# Nanobody mutations against a RelE/ParE family toxin

The target is a bacterial RelE/ParE family toxin from a type II toxin-antitoxin system, possibly a single domain of it: MFEVIYNKQAERALLKLPDNLAKRIRKKMRIIAQNPYGHHNNVTKLKDRPGYRLRVGDWRVIYKILDGQVCILVVKIAPRGSVYR

The starting binder is a nanobody (VHH) of 126 residues: QVQLQESGGGLVQAGGSLRLSCAASGRTDDIVIVGWYRQAPGKEREFVATIFITGRTKYADSVKGRFTISRDNAKNTVYLQMNSLKPEDTAVYYCAAVDVWDPKGGGERPEEYGYWGQGTQVTVSS

Modelled complex:
Amino acid sequence: MFEVIYNKQAERALLKLPDNLAKRIRKKMRIIAQNPYGHHNNVTKLKDRPGYRLRVGDWRVIYKILDGQVCILVVKIAPRGSVYR
Amino acid sequence: QVQLQESGGGLVQAGGSLRLSCAASGRTDDIVIVGWYRQAPGKEREFVATIFITGRTKYADSVKGRFTISRDNAKNTVYLQMNSLKPEDTAVYYCAAVDVWDPKGGGERPEEYGYWGQGTQVTVSS
Repeated sequence: MFEVIYNKQAERALLKLPDNLAKRIRKKMRIIAQNPYGHHNNVTKLKDRPGYRLRVGDWRVIYKILDGQVCILVVKIAPRGSVYR
Repeated sequence: QVQLQESGGGLVQAGGSLRLSCAASGRTDDIVIVGWYRQAPGKEREFVATIFITGRTKYADSVKGRFTISRDNAKNTVYLQMNSLKPEDTAVYYCAAVDVWDPKGGGERPEEYGYWGQGTQVTVSS
């Protein structure tokens, strides 16, 4: 099972969200970590860079799968339209 | 961009200890692997130790039990504690880092690293 790690930006973003939404994001990330390359609803591969985007309501979760470290790193959590970059 | 600066090198007698520091600056939130490499004159650059974002570590066989890699996230600094030093540890020691957007493997091959420091000399006298 892959470990889910949130970088500093992602942790700060989760702290600003309503508790229920933050819990949903963490739960969906744990489900993804059980089978990172499997099919997951609301997950798409990023167009212009390696990595993935998970949609949760109006929010986007950008993450990378780090096989060599057996982890998923969440690199950004932001509202739609502001997640680019 | 990420900049890496090594410090802590110097001359030490065999059996002695040194602690190297690798201070990172710039866009450090996306660093996922930090490693130490060394290069003695006339030799290829050699893997020493790696620390992953998960906290896991790897060591070359030649340094296991003597060297310890660690990280202080508050200071954006990675350390290499080198104990029981031998003359064969004499080399320029380089710090290197992998950005999450450029990962190419498990952090043991130098070509997997996109950022490099300028190196610090460690000399162990017999």

Residues are numbered sequentially along each chain, not by an antibody scheme. Much of the site lies on the target's strands, which supply hydrophobic side chains (Ile5, Ile62, Leu66, Cys71, Leu73 and Val75) along with Glu3, Tyr63 and Lys64. Its helical parts are more polar: Lys8 and Gln9 in one stretch, and Asp67, Gly68 and Gln69 in another. Target loops add Asn7, Leu46, Arg49, Pro50 and Gly51. The nanobody meets this surface with its three binding loops, CDR1, CDR2 and CDR3.

All structures and changes in binding described here are computed predictions, with no laboratory measurement behind them. Each candidate is made from the running best and compared with it.

## F52E

F52E, in CDR2, is predicted to be helpful. The binder's Phe52 rests against the target's Gln69, and the new glutamate keeps the same partner. A glutamine amide is polar, so a carboxylate may be a more suitable neighbour than a hydrophobic ring, particularly if the position is partly exposed to water. No new hydrogen bond appears to confirm that reading. This candidate becomes the running best.

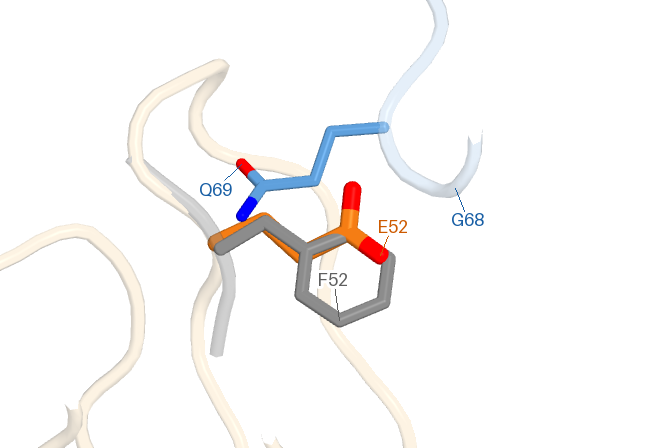
F52E beside the target's Gly68 and Gln69, with the old side chain in gray, the new one in orange and target residues in blue. Each close-up shows one of several predicted models, with close polar atoms joined by dashes; the discussion ignores those that don't recur across predictions.

## E52F/V98I

Restoring the phenylalanine with E52F while adding V98I in CDR3 is predicted to be harmful. In the running best, the binder's Glu52 lies against target Gln69, and its Val98 has no consistent partner on the toxin. The mutant cannot be placed on the target with confidence, so there are no new contacts to read. Undoing the previous gain plausibly costs something, and the larger isoleucine might disturb the base of CDR3. Neither mutation is kept.

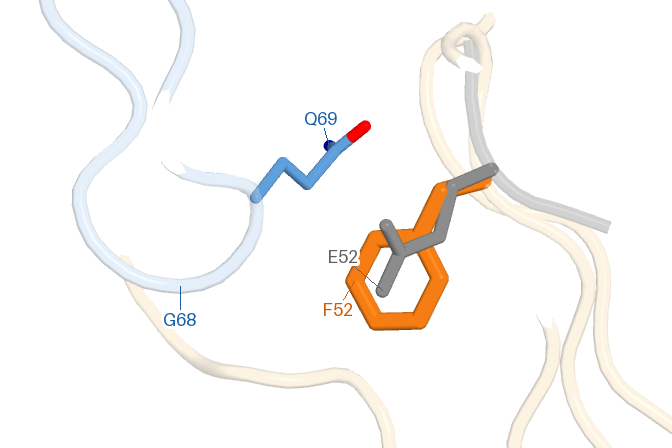
The E52F mutation, shown with Gly68 and Gln69 of the target.

## T54A/D99E

Together, T54A in CDR2 and D99E in CDR3 are predicted to be helpful. The binder's Thr54 sits against target Cys71, whereas the smaller alanine only grazes the target's Glu3, Ile5 and Gln69. Binder position 99 makes no lasting contact as either aspartate or glutamate. Nearby, the binder's Arg56 recovers a hydrogen bond to the backbone of target Gly68, one that is also present in the starting design.

Trimming position 54 may let CDR2 settle more comfortably against the target, but the two mutations arrive together and neither can take the credit alone. Both pass into the running best.

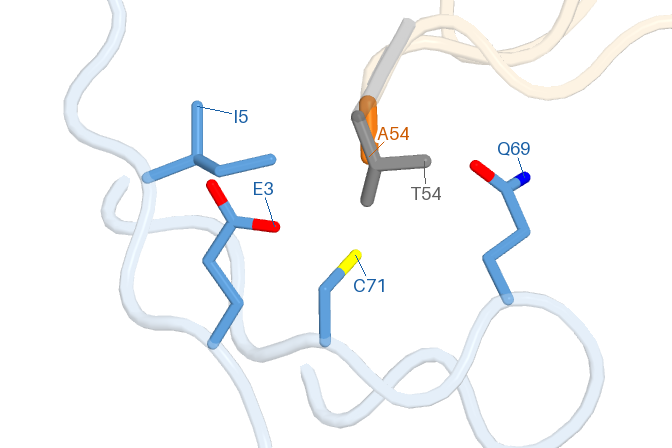
T54A among the target's Glu3, Ile5, Gln69 and Cys71.

## I33F/A54V

The candidate carrying I33F in CDR1 and A54V in CDR2 has a strongly harmful predicted outcome. Both original side chains touch the toxin only lightly: binder Ile33 at target Gln69, and binder Ala54 at target Glu3, Ile5 and Gln69. With both enlarged, no reliable binding arrangement emerges. Light contact need not mean that there is space to fill, and either the aromatic ring or the branched valine could crowd this region. The running best stays as it is.

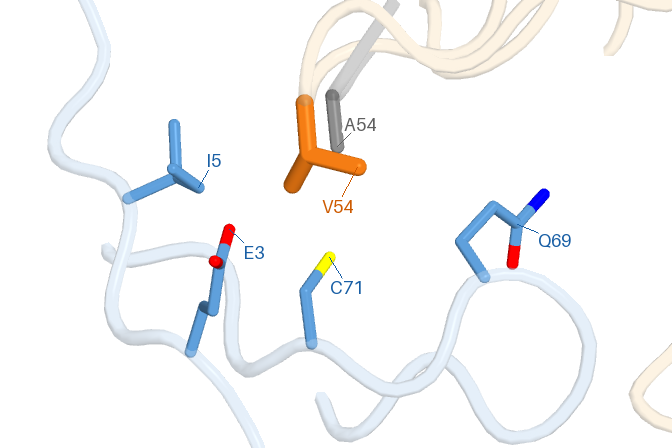
A54V, with target residues Glu3, Ile5, Gln69 and Cys71 drawn.

## E52F

On its own, E52F is predicted to be harmful. Either side chain at binder position 52 leans on target Gln69, so little changes locally. The visible loss is in CDR1, where the binder's Asp29 no longer lies against the target's Asn7 and Lys8. This suggests that the ring shifts how the whole nanobody sits. The result agrees with the first candidate, and Glu52 stays.

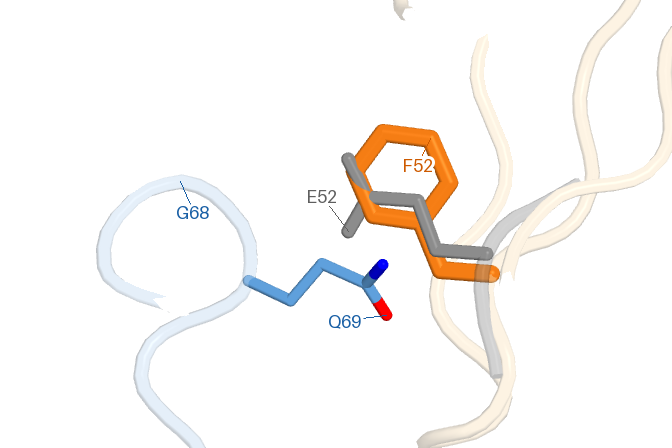
E52F next to the target's Gly68 and Gln69.

## D29Y/I33P

Two CDR1 mutations, D29Y/I33P, are predicted to be very harmful in combination. Beforehand, the binder's Asp29 contacts target Asn7 and Lys8 and hydrogen-bonds to the backbone of target Gln9, while binder Ile33 brushes target Gln69. Afterwards, the complex is too uncertain to interpret. Proline restricts the backbone and removes its amide hydrogen, which could distort the end of CDR1, and tyrosine puts a large ring where a short acid was. Either could be responsible, and both are dropped.

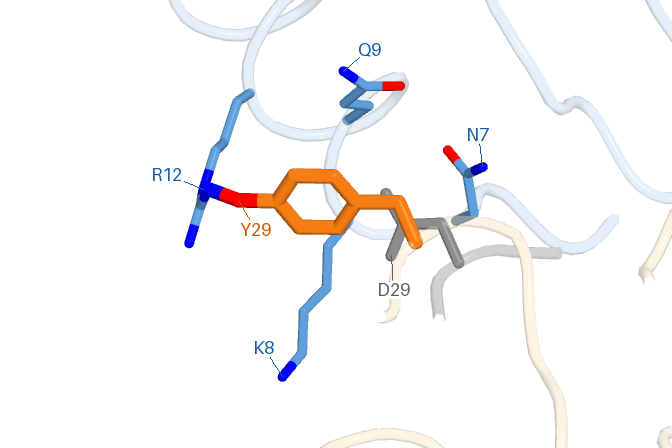
D29Y, shown with Asn7, Lys8, Gln9 and Arg12 of the target.

## D29G

D29G is predicted to be harmless, leaving the design about level with the running best. The binder gives up the aspartate's close contact with target Asn7 and Lys8 and its hydrogen bond to the Gln9 backbone. Glycine only skims the target's Asn7 and Leu73. Those polar contacts therefore seem to add little on balance, perhaps because water can satisfy the same groups. With no gain from the change, Asp29 is retained.

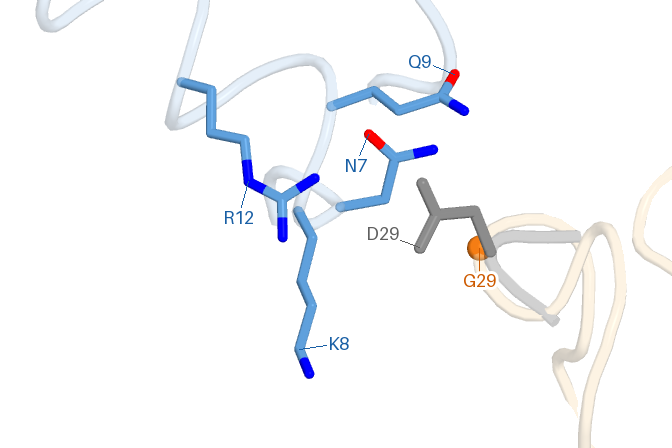
D29G near the target's Asn7, Lys8, Gln9 and Arg12.

## A54Y

The prediction for A54Y is that it is severely harmful. The binder's alanine makes glancing contact with target Glu3, Ile5 and Gln69, and with tyrosine there the nanobody has no dependable position on the toxin. Because this is a single mutation, the effect belongs to position 54. The likely explanation is that CDR2 lies too close to the target's strands to accommodate a phenol ring. Ala54 remains in the running best.

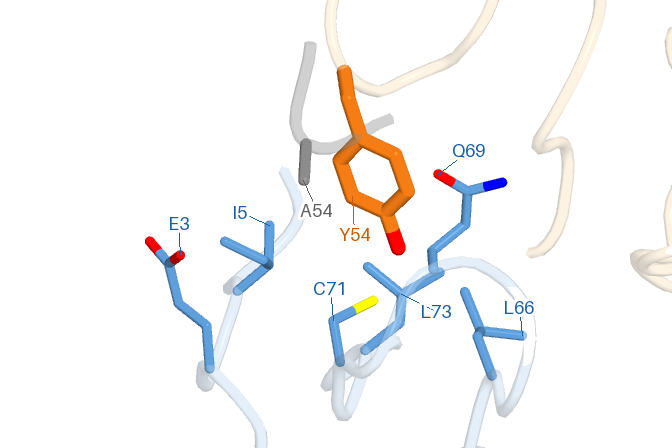
A54Y with the target's Glu3, Ile5, Leu66, Gln69, Cys71 and Leu73.

## R56H

R56H, further along CDR2, is predicted to be harmful. The binder's Arg56 hydrogen-bonds to the backbone of target Gly68. Histidine loses that bond and makes only faint contact with target Gln69. Arginine carries its hydrogen-bond donors at the end of a long, flexible chain, and the shorter histidine probably cannot reach the same backbone carbonyl. The mutation is not carried forward.

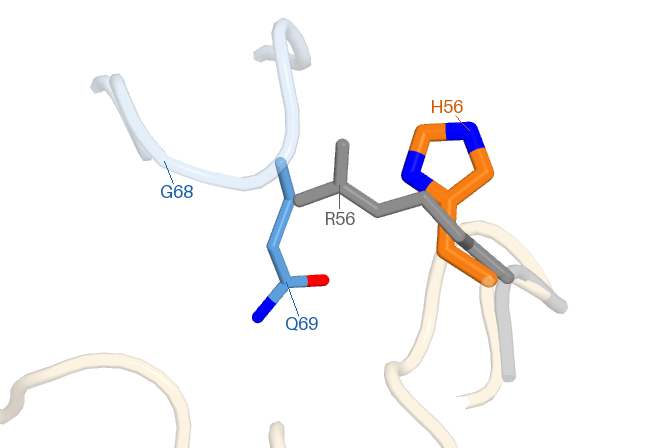
R56H beside Gly68 and Gln69 of the target.

## P103Y

In CDR3, P103Y is predicted to be very helpful. The binder's Pro103 has no stable contact with the toxin. Tyrosine in its place lies against the target's Leu66 and Gln69 and hydrogen-bonds to the backbone of target Gly68 and Gln69. This patch puts a hydrophobic side chain beside available backbone groups, and tyrosine seems to suit it by offering both a broad ring and a hydroxyl.

A backbone hydrogen bond between the binder's framework residue Asn73 and target Lys8 disappears, but the new contacts apparently more than make up for it. This candidate becomes the running best.

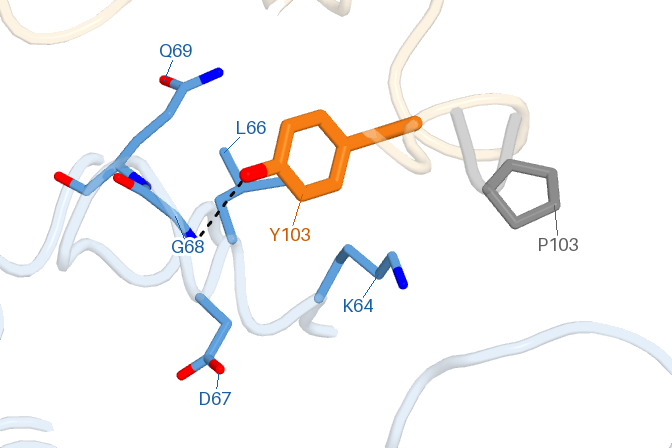
P103Y with target residues Lys64, Leu66, Asp67, Gly68 and Gln69.

## D29H

D29H is predicted to be harmful. In the new running best, the binder's Asp29 lies against target Asn7 and Lys8, with hydrogen bonds to Asn7 and to the backbone of Lys8 and Gln9. Histidine stays in contact with the same Asn7 and Lys8 but forms none of those bonds.

A small acid is generally well suited to the exposed amide groups at the start of a helix. Glycine is tolerated in the earlier background, however, so lost bonds may be only part of the cost, with the rest coming from a bulky ring that makes no bonds in return. The binder keeps Asp29.

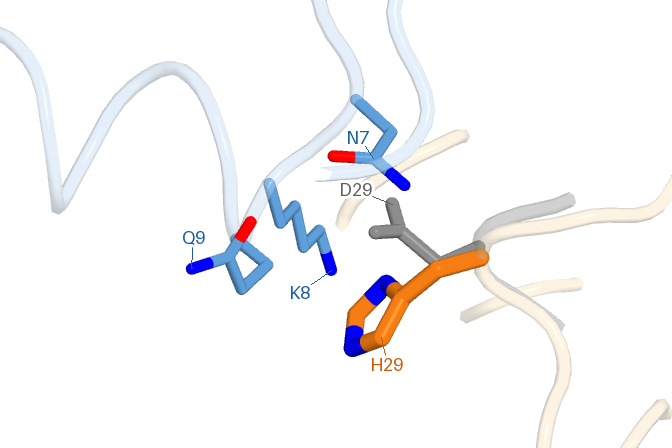
D29H alongside the target's Asn7, Lys8 and Gln9.

## W101F

Exchanging one aromatic residue for another in CDR3, W101F is predicted to be highly harmful. The binder's Trp101 spans target Arg49, Pro50 and Gly51 in a loop and Ile62, Lys64 and Val75 on the strands. Phenylalanine holds on to only Arg49 and Pro50 of that set. The larger indole appears to bridge loop and sheet, covering hydrophobic surface that a single ring cannot reach. The running best is unchanged.

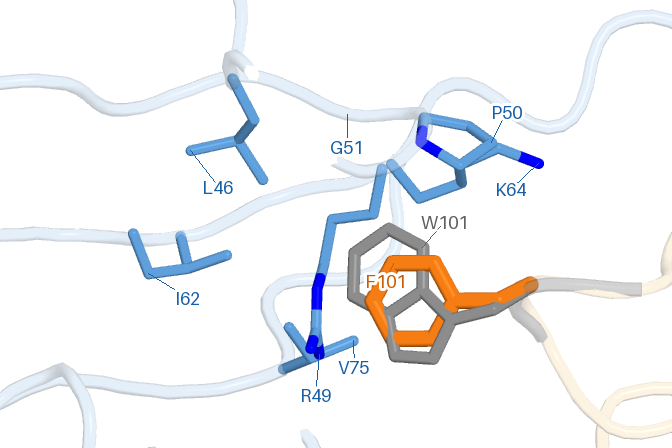
W101F among the target's Leu46, Arg49, Pro50, Gly51, Ile62, Lys64 and Val75.

## E52F/A54N

The CDR2 pair E52F/A54N comes out as harmful in the prediction. Binder position 52 still rests on target Gln69, and binder Asn54 adds only a light touch on target Cys71 to the weak contacts of the alanine. The losses fall in CDR1. The binder's Asp29 gives up its hydrogen bonds to target Asn7 and the Lys8 backbone, and binder Val32 loses its backbone hydrogen bond to target Gln69. Extra bulk in CDR2 may nudge the neighbouring loop out of place. E52F is already unfavourable alone, so the asparagine's share is unclear, and neither is kept.

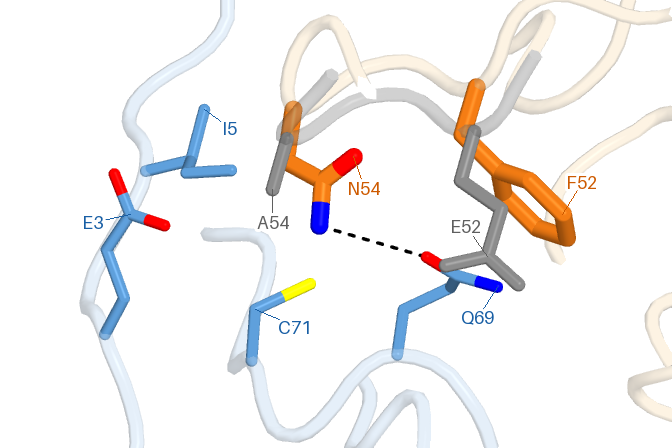
A54N and E52F, drawn with Glu3, Ile5, Gln69 and Cys71 of the target.

## V32L

V32L, in CDR1, is predicted to be strongly harmful. The binder's Val32 sits against target Leu66 while its backbone hydrogen-bonds to target Gln69. The leucine variant yields no trustworthy model of the complex. Leucine is just one carbon larger, but it branches further from the backbone and reaches further out, so it may fit poorly where side chain and backbone both need to lie close to the target. Val32 is retained.

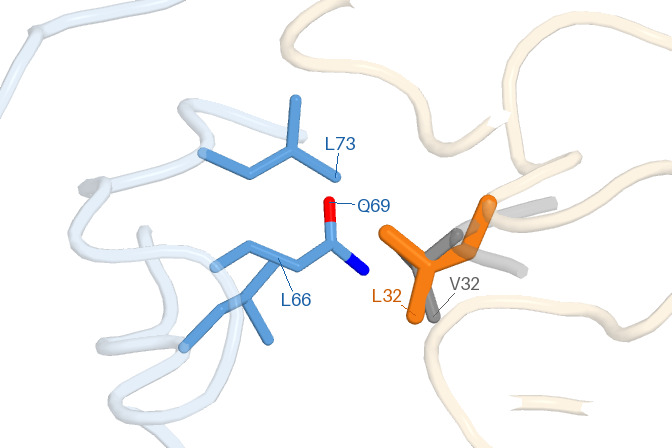
V32L next to the target's Leu66, Gln69 and Leu73.

## D29Y/E52F

Combining D29Y with E52F is predicted to be harmful. The binder's Tyr29 lies along target Asn7, Lys8 and Gln9 and hydrogen-bonds to target Arg12, in place of the aspartate's bonds at the start of the helix. Binder Phe52 keeps the contact with target Gln69. Elsewhere, binder Ala54 gains a backbone hydrogen bond to target Gln69 and contact with target Cys71, and binder Val100 gains a backbone hydrogen bond to target Lys64.

With these gains, the contacts do not explain the outcome. E52F could account for it, which leaves the effect of the tyrosine unresolved. The candidate is set aside.

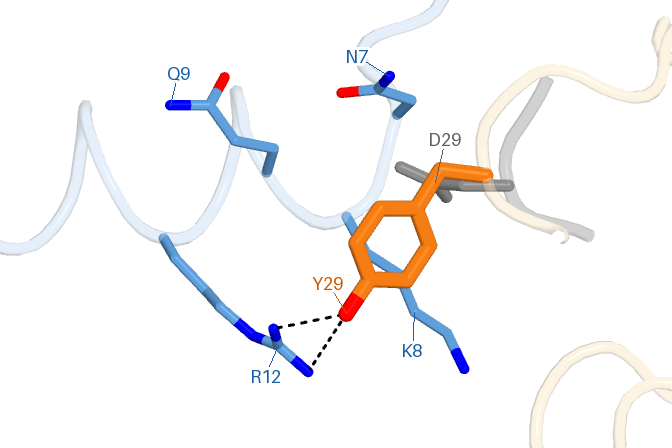
D29Y beside target residues Asn7, Lys8, Gln9 and Arg12.

## D30Q

The CDR1 mutation D30Q is predicted to be harmless, with no clear change in either direction. The binder's Asp30 hydrogen-bonds to target Asn7, whereas glutamine rests on target Val75. Next door, binder Asp29 gains a backbone hydrogen bond to target Asn7 but loses its contact with target Lys8 and its bonds to the backbone of Lys8 and Gln9. This stretch of the loop seems able to trade one set of contacts for another of similar value. The running best keeps Asp30.

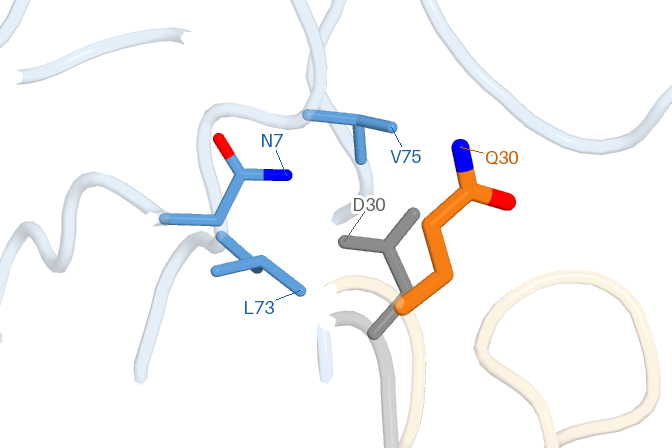
D30Q with the target's Asn7, Leu73 and Val75.

## F52E/T54A/D99E/P103Y

The best design overall carries F52E/T54A/D99E/P103Y. It is predicted to be a large improvement on the starting nanobody, and its interface is modelled with confidence.

Its sequence is: QVQLQESGGGLVQAGGSLRLSCAASGRTDDIVIVGWYRQAPGKEREFVATIEIAGRTKYADSVKGRFTISRDNAKNTVYLQMNSLKPEDTAVYYCAAVEVWDYKGGGERPEEYGYWGQGTQVTVSS

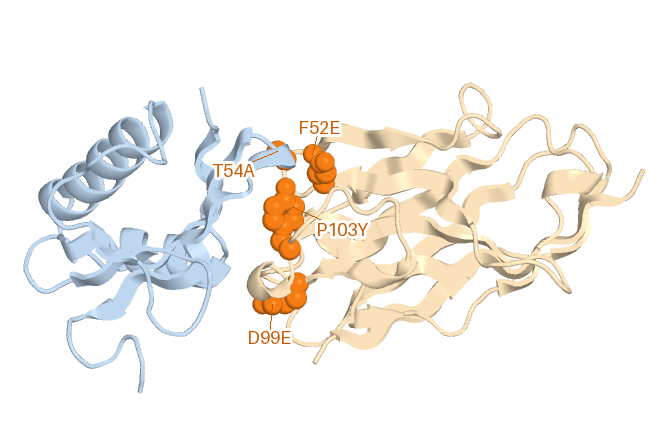
The whole final complex, with the target in pale blue, the binder in pale orange and the side chains that differ from the start as orange spheres.

## What this target wants from a binder

The predictions favor a binder that covers the toxin's hydrophobic strand surface with CDR3. Binder position 101 calls for tryptophan, reaching from the target's Arg49 loop to its Ile62, Lys64 and Val75. Tyrosine at binder position 103 gives the largest predicted gain, pairing contact with target Leu66 with hydrogen bonds to the backbone of target Gly68 and Gln69. The binder's Ile53 and Val100 both cover target Leu73, although no candidate tests them.

Around target Gln69, where all three loops converge, the predictions favor a compact valine at binder position 32, glutamate over phenylalanine at 52, and the long reach of arginine at 56. A small residue appears best at 54, though the alanine's benefit is never separated from D99E. Binder positions 29 and 30 are more forgiving, accepting glycine and glutamine respectively, but histidine at 29 is disfavored.

The changes to avoid, as modelled, are added bulk at binder positions 32 and 54, a smaller ring at 101 and a shorter hydrogen-bond donor such as histidine at 56. Phenylalanine and proline at binder position 33 also warrant caution, though each is seen only alongside another mutation.